A glutamate sits in the middle of this binding site, a negative charge on a strand beside a largely hydrophobic patch. It belongs to a DUF2188 domain-containing protein from Caulobacter, and the binder facing it is an antibody Fv.

Target sequence: MRNVFVVSPFDGGWCVKVASTGEVLFFDTGGQAERRARALASEARATFGEAEVWIHDAAGRLVGRWVDDRYEIVADPGEAVAA

Starting design: VH: EVQLVESGGGLVQPGGSLRLSCAASGFTFSLGASNWVRQAPGKGLEWVGEIKDLSPIITTHYAESVKGRFTISRDDSKNSLYLQMNSLKTEDTAVYYCARDIYILDSSGRPLERFYPWGQGTTVTVSS VL: DIVMTQTPLSLSVTPGQPASISCKSSQSIPNLPGLGIFNWVLQKPGQSPQRLIYEASNRDSGVPDRFSGSGSGTDFTLKISRVEAEDVGVYYCMQGWYGLTFGQGTKLEIK

Structure prediction before any mutation:
Amino acid sequence: MRNVFVVSPFDGGWCVKVASTGEVLFFDTGGQAERRARALASEARATFGEAEVWIHDAAGRLVGRWVDDRYEIVADPGEAVAA
Amino acid sequence: EVQLVESGGGLVQPGGSLRLSCAASGFTFSLGASNWVRQAPGKGLEWVGEIKDLSPIITTHYAESVKGRFTISRDDSKNSLYLQMNSLKTEDTAVYYCARDIYILDSSGRPLERFYPWGQGTTVTVSS
Amino acid sequence: DIVMTQTPLSLSVTPGQPASISCKSSQSIPNLPGLGIFNWVLQKPGQSPQRLIYEASNRDSGVPDRFSGSGSGTDFTLKISRVEAEDVGVYYCMQGWYGLTFGQGTKLEIK
Repeated sequence: MRNVFVVSPFDGGWCVKVASTGEVLFFDTGGQAERRARALASEARATFGEAEVWIHDAAGRLVGRWVDDRYEIVADPGEAVAA
Repeated sequence: EVQLVESGGGLVQPGGSLRLSCAASGFTFSLGASNWVRQAPGKGLEWVGEIKDLSPIITTHYAESVKGRFTISRDDSKNSLYLQMNSLKTEDTAVYYCARDIYILDSSGRPLERFYPWGQGTTVTVSS
Repeated sequence: DIVMTQTPLSLSVTPGQPASISCKSSQSIPNLPGLGIFNWVLQKPGQSPQRLIYEASNRDSGVPDRFSGSGSGTDFTLKISRVEAEDVGVYYCMQGWYGLTFGQGTKLEIK
């Protein structure tokens, strides 16, 4: 859980939730949020050797994860996953 | 204007209980991490615990010195954070602060400013 | 448990002169742009703490530009280019990645 950056919609936009600190960063689009979360995960991986980005769609459903530089599609995308 | 106000401090005997409150104005406690921090007389700042809201999951974490005795909770209808302190010890004597990182958002949901408000503190004295 | 070590623990400075405070952490603190992981906090006499610097080098809103922070990894520095009377108090480094942790504090006084 520590080195996870969660991309999800929020009221009026998108955000990146930082599991370790509880911080939330705000963005206009999901693409901006995902790009930032991947940059953060890359920096965290350089320090700790591991990091993940969890990607939610506009309905708040977990649809995939970046594990390092490899994208994994969630096998059951109909289920929402809390960060 | 962003403000945090602690209350509920007082004199209590060892082994007693006390509940502190932290009321927020100018923002809500939704999303993010909120902290309780204490300062014993003449000493430095010591973290007590946190509540993290990563919606929909909410988690709490505590300093080892208070784990099992203190509980953090939140009541969104009152826009307040609480610290329930049980089995109090003389070493729990301190001024207790609540504090957190916040963003002020404009009407379009975009960040305008960033603050880290601290309350003015509430004093807990644990003494026979 | 991460330990944050400040030096010096006490400073006495002539008004208008610079001041520098060091903070060393027992573990590397990640450099994550846009996050407030490493911070400097000031507690003025009789007051609550207030954050001055977040993410090692960014000034919080309303903080004068005579305050500057730098550093990464395990070594961080706060500098005050010209100390003013209102700057007296105790300065703490604070990190938020490994659970919130403070340095011991550096008391700044005016000569």

Every structure and outcome here is a computational prediction, and none has been tested at the bench. Numbering runs sequentially along each chain, without an antibody numbering scheme. Binder residues are marked VH or VL, and unmarked ones belong to the target.

The glutamate is Glu23. At the start, CDR-H3 lies beside it and along Leu25 and Phe26, while CDR-H2 and CDR-L3 meet the loop around Ser20. CDR-L1 reaches across to the helix bearing Leu40 and Phe48. Each variant is built on the template, meaning the best design so far, and is judged against it.

If we introduce VH Leu54 to Arg, VL Pro30 to Val and VL Tyr98 to Arg, should we expect the binder to improve?

Result: No, expect a steep decline. In the template, VH Leu54 rests against Lys17, Ala19 and Gly22, while VL Pro30 and VL Tyr98 both lean on Phe48. The variant cannot be reliably placed on the target. An arginine near Lys17 may be repelled, and Phe48 may lose its cover, but the effects cannot be separated.

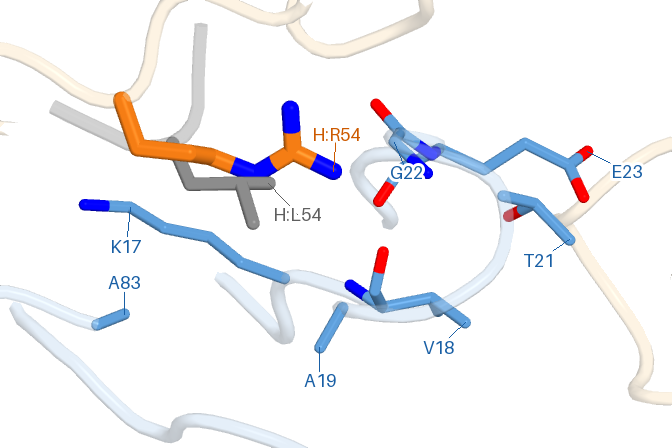
VH Leu54 to Arg, overlaid on the template's pose, with the old side chain gray, the new one orange and target residues including Lys17, Ala19 and Gly22 blue. Each close-up shows one of several predicted models, with close polar atoms joined by dashes; the text counts only contacts that most of the models share.

How is binding affected by VL Ser28 to Asp?

Result: Positively, according to the prediction. The serine in CDR-L1 only grazes Thr47. The aspartate grazes both Thr47 and Phe48, while VL Pro30 comes away from Thr47. No salt bridge appears, and these small shifts do not explain the gain. VL Asp28 joins the template.

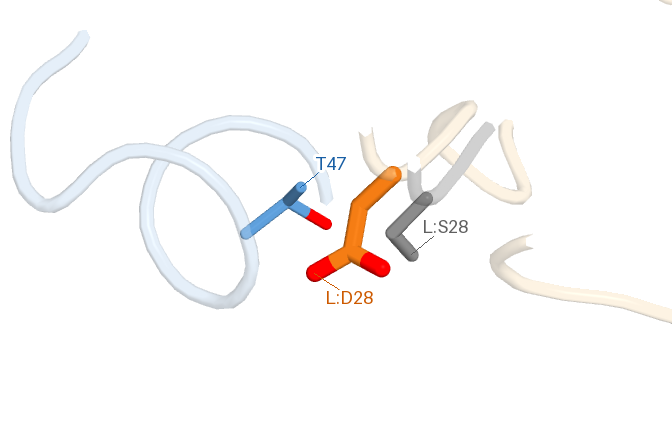
VL Ser28 to Asp beside target Thr47.

What word describes the predicted effect of VH Ile57 to Trp, VL Leu35 to His and VL Trp97 to Gln?

Result: Decline, and a large one. VL Leu35 nestles among Val18, Glu23, Leu25 and Leu40. VL Trp97 spreads over Arg2, Asn3, Phe5, Ser20 and Phe48, and VH Ile57 touches Ala80. No dependable complex emerges for the variant. Polar side chains plausibly fit the hydrophobic VL sites poorly, though the added bulk in VH could also contribute.

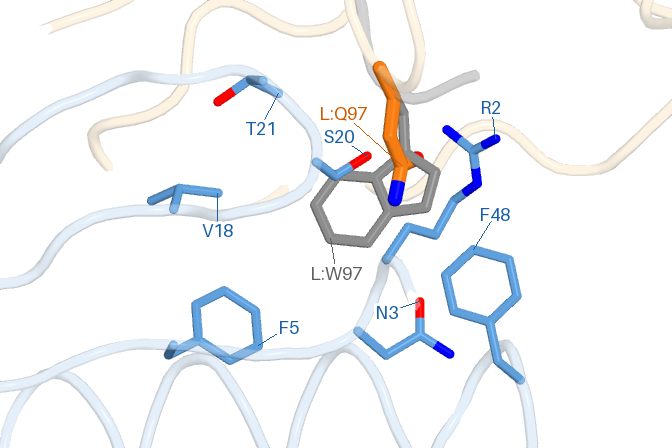
VL Trp97 to Gln, overlaid on the template's pose, near target Arg2, Phe5, Ser20 and Phe48.

Weaker or stronger: the binder with VH Ile57 to Val?

Result: Neither, as modelled. Valine is a carbon shorter than isoleucine and gives up the contact with Ala80 without finding a lasting substitute. That touch on the target's tail therefore seems to matter little. The template keeps its isoleucine.

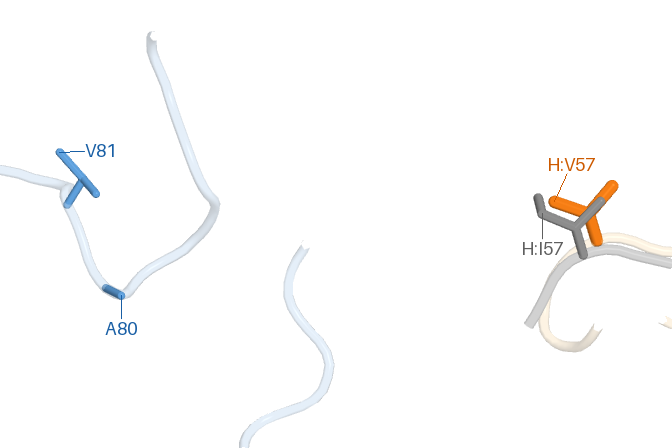
VH Ile57 to Val near target Ala80 and Val81.

If we introduce VL Ile37 to Ala, should we expect an improvement?

Result: No, expect a decline. The isoleucine only brushes Thr21 and Glu23, yet with alanine the binding mode becomes uncertain. Such light contacts hardly account for that. The larger side chain may brace CDR-L1, where the neighbouring VL Gly36 makes a backbone hydrogen bond to Glu23.

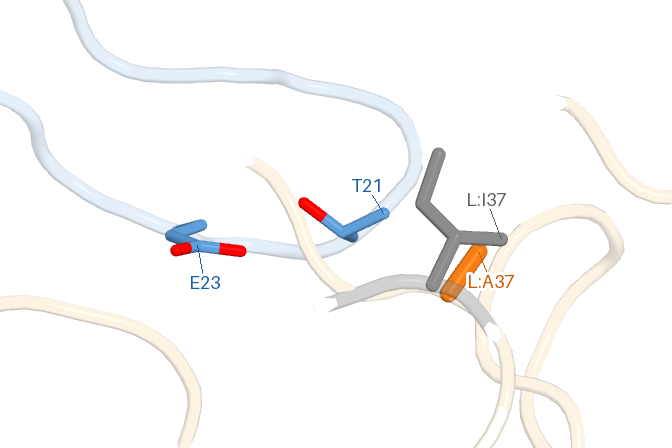
VL Ile37 to Ala beside target Thr21 and Glu23.

How is binding affected by VH Arg114 to Phe?

Result: It isn't, really, in the prediction. The arginine forms a salt bridge with Glu23, whereas phenylalanine finds no stable partner on the target. VH Lys52 also slips off Gly22. A salt bridge can cost about as much in lost hydration as it earns in attraction, which may be the case here. The arginine stays.

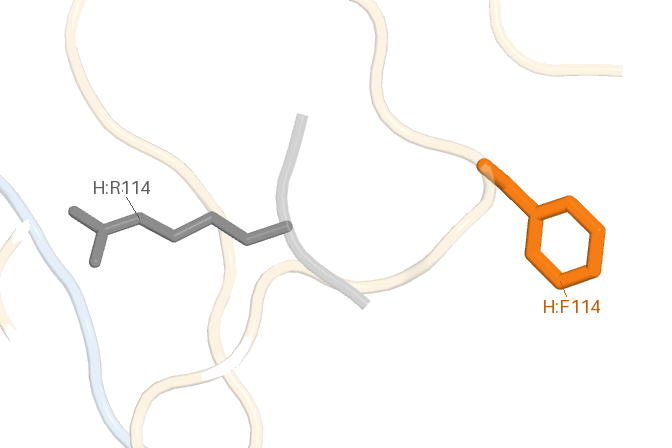
VH Arg114 to Phe, with the template overlaid on the variant's pose and no target residue close enough to draw.

What word sums up the expected effect of VH Asp101 to Gly, VL Leu35 to Pro and VL Trp97 to Tyr?

Result: Decline, by a wide margin. Glycine removes a negative charge close to Glu23, but the variant has no convincing position on the target. Proline restricts the backbone and probably cannot match leucine's reach toward Val18 and Leu40, and tyrosine offers less ring surface than tryptophan to Phe5 and Phe48. Any of the replacements could share the blame.

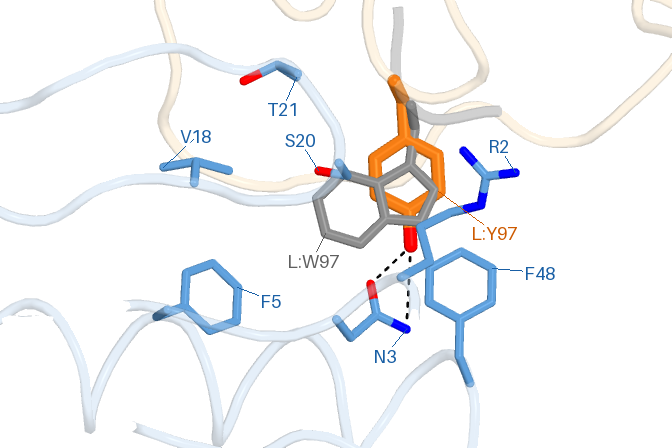
VL Trp97 to Tyr among target Arg2, Asn3, Phe5, Ser20 and Phe48.

Weaker or stronger: the binder with VL Leu35 to Tyr?

Result: Much weaker, the prediction says. Leucine fits between the target's strands, at Val18, Glu23 and Leu25, and its helix, at Leu40. With tyrosine, the complex no longer settles into a clear arrangement. This replacement comes alone, and it suggests a snug hydrophobic space that cannot take a long ring tipped with a hydroxyl.

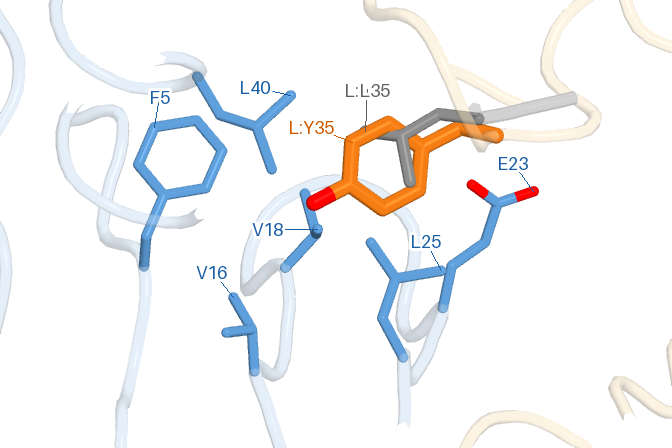
VL Leu35 to Tyr among target Val18, Glu23, Leu25 and Leu40.

Should we expect the binder to improve with VH Arg114 to His?

Result: No, expect no meaningful change. Histidine, shorter and mostly neutral, reduces the salt bridge with Glu23 to a glancing contact, and VL Trp97 loses touch with Asn3. As with phenylalanine, this particular bridge appears dispensable. The template is unchanged.

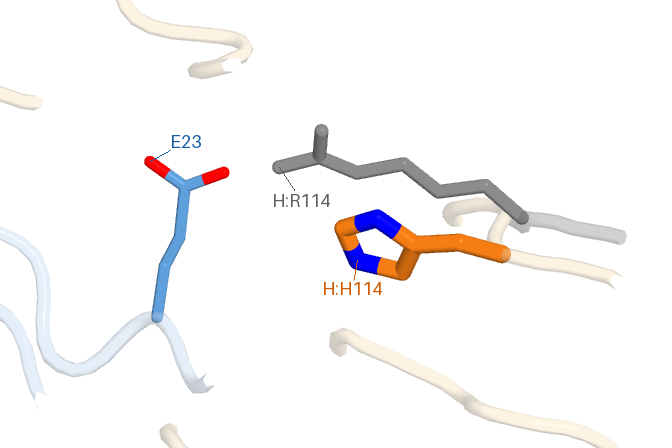
VH Arg114 to His beside target Glu23.

How is binding affected by VH Lys52 to Tyr, VL Asp28 to Asn and VL Leu35 to Lys?

Result: Very negatively, as modelled. VH Lys52 hydrogen-bonds to the backbone of Ala19 and Ser20, which a rigid tyrosine may struggle to copy. Lysine in place of VL Leu35 would put a charge among Val18, Leu25 and Leu40, while VL Asp28 only skims the helix. Burying that charge is a plausible cost, but the variant's placement is too uncertain to tell.

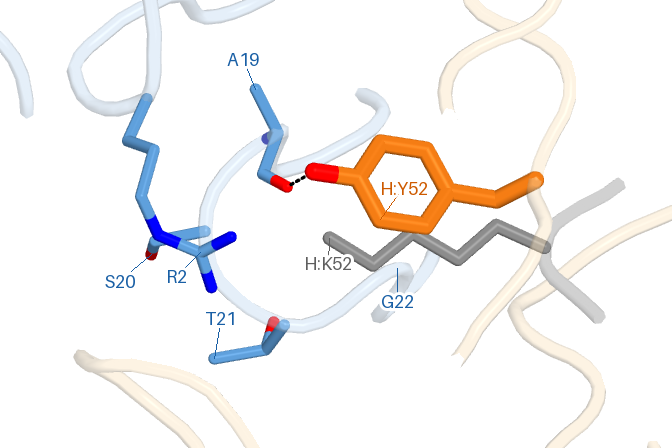
VH Lys52 to Tyr near target Ala19, Ser20 and Gly22.

What word captures the predicted effect of VH Tyr103 to Phe, VL Leu35 to Tyr and VL Ile37 to Gly?

Result: Decline, a severe one. VH Tyr103 lies against Val24 and Leu25, and phenylalanine keeps its ring while dropping the hydroxyl. The variant yields no trustworthy contacts to compare. VL Tyr35 already fares badly alone, and trimming VL Ile37 to alanine also hurts, so we learn little about the VH replacement.

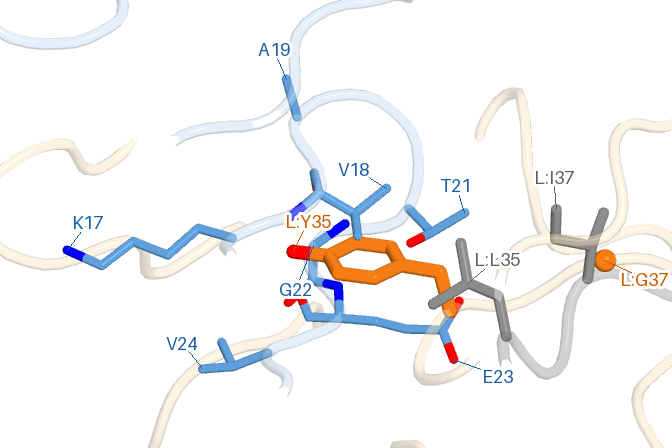
VL Leu35 to Tyr and VL Ile37 to Gly, overlaid on the template's pose, near target Val18, Thr21 and Glu23.

Weaker or stronger: the binder with VL Gly99 to Tyr?

Result: Weaker, by prediction. The glycine in CDR-L3 sits just within reach of Arg2, and tyrosine makes no lasting contact of its own. VL Pro30 regains Thr47, but VL Trp97 loses its packing against Arg2 and Asn3, and VL Leu32 leaves Phe5. The extra bulk seems to unsettle other parts of the interface.

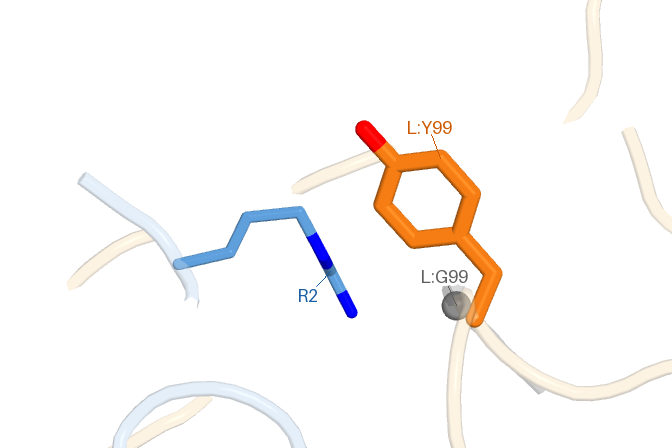
VL Gly99 to Tyr near target Arg2.

If we introduce VL Leu32 to Asn, should we expect tighter binding?

Result: No, expect a sharp decline. The leucine bridges Phe5 and the helix residues Leu40, Glu43 and Ala44. With asparagine, no well-defined complex is predicted. The side chains are broadly similar in shape, so polarity is the likely problem: an amide needs hydrogen-bond partners that this mostly oily surface can scarcely supply.

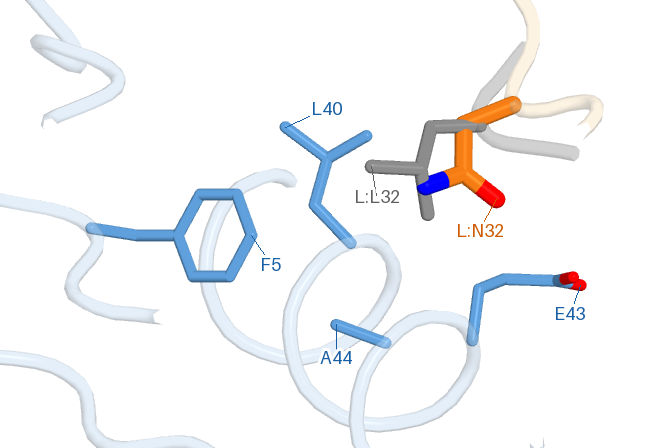
VL Leu32 to Asn among target Phe5, Leu40, Glu43 and Ala44.

How is binding affected by VH Ser55 to Gly, VL Asn31 to Gly and VL Tyr98 to Asn?

Result: Negatively, in the prediction. VH Gly55 keeps the backbone hydrogen bond to Lys17, and VL Gly31 keeps a faint contact with Glu43. VL Asn98 trades aromatic contact with Phe48 for a backbone hydrogen bond with Ser20. Meanwhile, VL Trp97 lets go of Arg2 and VL Leu32 of Phe5. Losing the ring may be the cost, though the glycines could also loosen their loops.

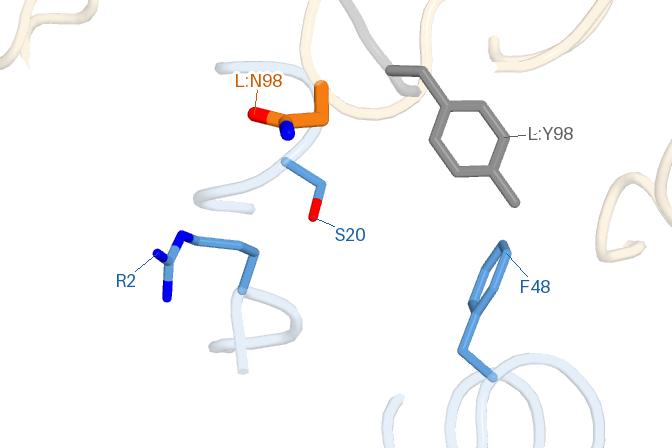
VL Tyr98 to Asn near target Arg2, Ser20 and Phe48.

What is the predicted consequence of VH Asp101 to Arg?

Result: Improvement. The aspartate in CDR-H3 holds a negative charge close to that of Glu23. Arginine instead lies along Glu23 and hydrogen-bonds to the backbone of Thr21. Elsewhere, VH Phe29 meets Phe10 and VH Pro56 meets Val81. Exchanging repulsion for a positive hydrogen-bond donor probably explains the gain, and VH Arg101 enters the template.

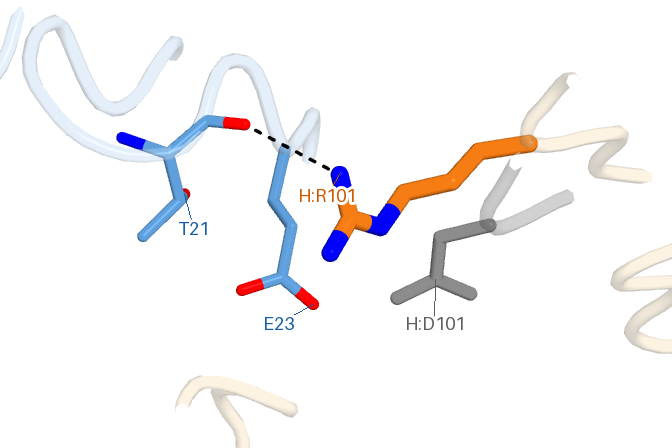
VH Asp101 to Arg beside target Thr21 and Glu23.

Weaker or stronger: the binder with VL Trp97 to Thr?

Result: Weaker, as computed. In this template, the tryptophan covers Ser20, Thr21 and Phe48 and makes backbone hydrogen bonds to Arg2 and Ser20. Threonine merely skims Ser20 and Thr21. Since the hydrogen bonds vanish too, the big ring may both fill space and hold the backbone in position.

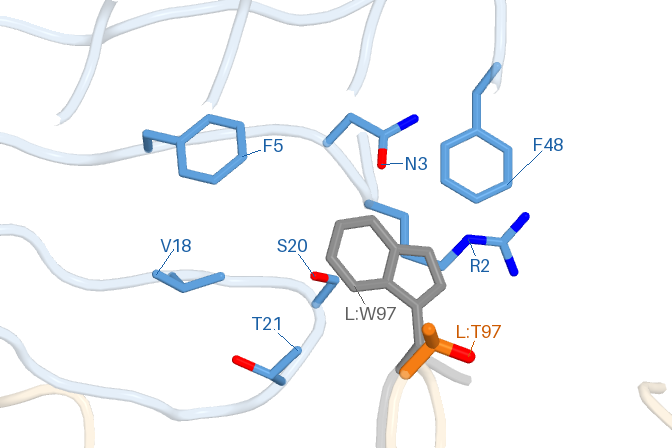
VL Trp97 to Thr among target Arg2, Ser20, Thr21 and Phe48.

If we introduce VL Gly99 to Arg, should we expect the binder to improve?

Result: No, expect a decline. Glycine's light touch on Arg2 disappears, and arginine finds no steady partner. VL Leu32 gains contact with Leu40, but VL Trp97 loses its backbone hydrogen bond to Arg2. Charge repulsion is possible, yet neutral tyrosine also hurts here, so a need for glycine's small size or flexibility fits better.

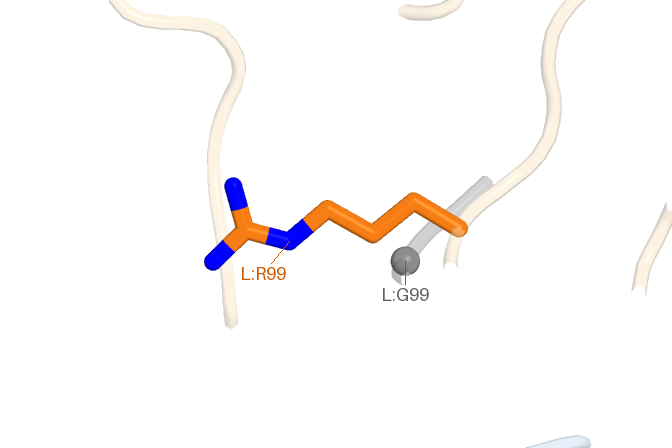
VL Gly99 to Arg, with no target residue close enough to draw.

How is binding affected by VH Ser55 to Gly, VH Arg101 to Asp and VL Gly96 to Arg?

Result: Very positively, according to the prediction. Where VL Gly96 hardly reaches Ser20 and Thr21, arginine presses against Thr21 and Glu23, hydrogen-bonds to the Thr21 backbone and forms a salt bridge with Glu23. The restored VH Asp101 keeps only faint contacts there, and VH Gly55 grazes Lys17 as the serine does. VH Tyr103 gains Val24, while some contacts go, including the backbone hydrogen bond between VH Ala33 and Gly22.

VL Arg96 appears to take over the job of VH Arg101 from a better angle, although no variant tests it alone. All three replacements are carried forward.

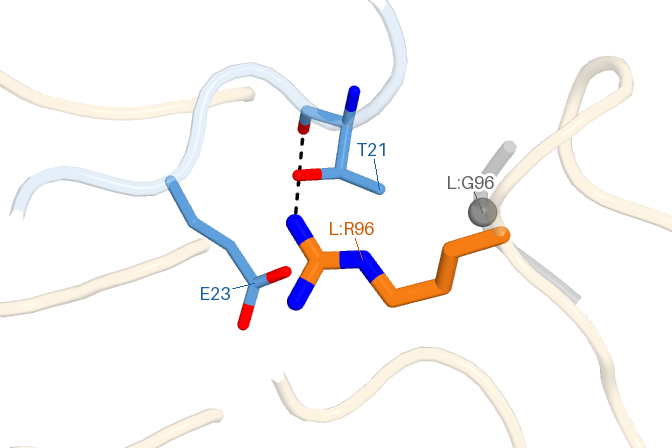
VL Gly96 to Arg beside target Thr21 and Glu23.

This variant is the best design overall, with a well-defined modelled interface and far better predicted binding than the start. Its net replacements are VH Ser55 to Gly, VL Ser28 to Asp and VL Gly96 to Arg.

Final design: VH: EVQLVESGGGLVQPGGSLRLSCAASGFTFSLGASNWVRQAPGKGLEWVGEIKDLGPIITTHYAESVKGRFTISRDDSKNSLYLQMNSLKTEDTAVYYCARDIYILDSSGRPLERFYPWGQGTTVTVSS VL: DIVMTQTPLSLSVTPGQPASISCKSSQDIPNLPGLGIFNWVLQKPGQSPQRLIYEASNRDSGVPDRFSGSGSGTDFTLKISRVEAEDVGVYYCMQRWYGLTFGQGTKLEIK

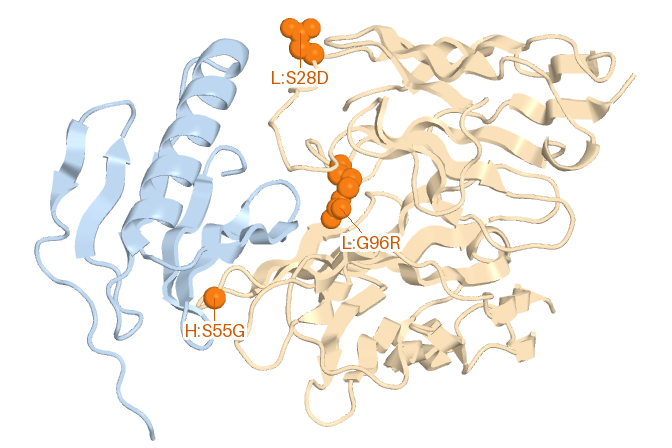
The final complex, with the target pale blue, the binder pale orange and side chains that differ from the start as orange spheres.

So what does this target want? The predictions favor an arginine that reaches both Glu23 and the Thr21 backbone. VH Arg101 can serve, and the best design uses VL Arg96 alongside VH Asp101. A salt bridge to Glu23 is not automatically valuable, since VH Arg114 can be replaced with little predicted effect.

They also favor leucines at VL positions 32 and 35, against the hydrophobic patch between strands and helix, and tryptophan at VL position 97, between Ser20 and Phe48. VL Ile37 and VL Gly99 seem to support these anchors, and VL Asp28 helps for reasons the contacts leave open. VH Lys52 on the target's loop backbone and VL Tyr98 on Phe48 look worth keeping, though they are tested only in combinations.

The replacements to avoid, by these predictions, are a polar side chain for VL Leu32, a bulky ring and probably a charge or proline for VL Leu35, small side chains for VL Ile37 or VL Trp97, and large ones for VL Gly99.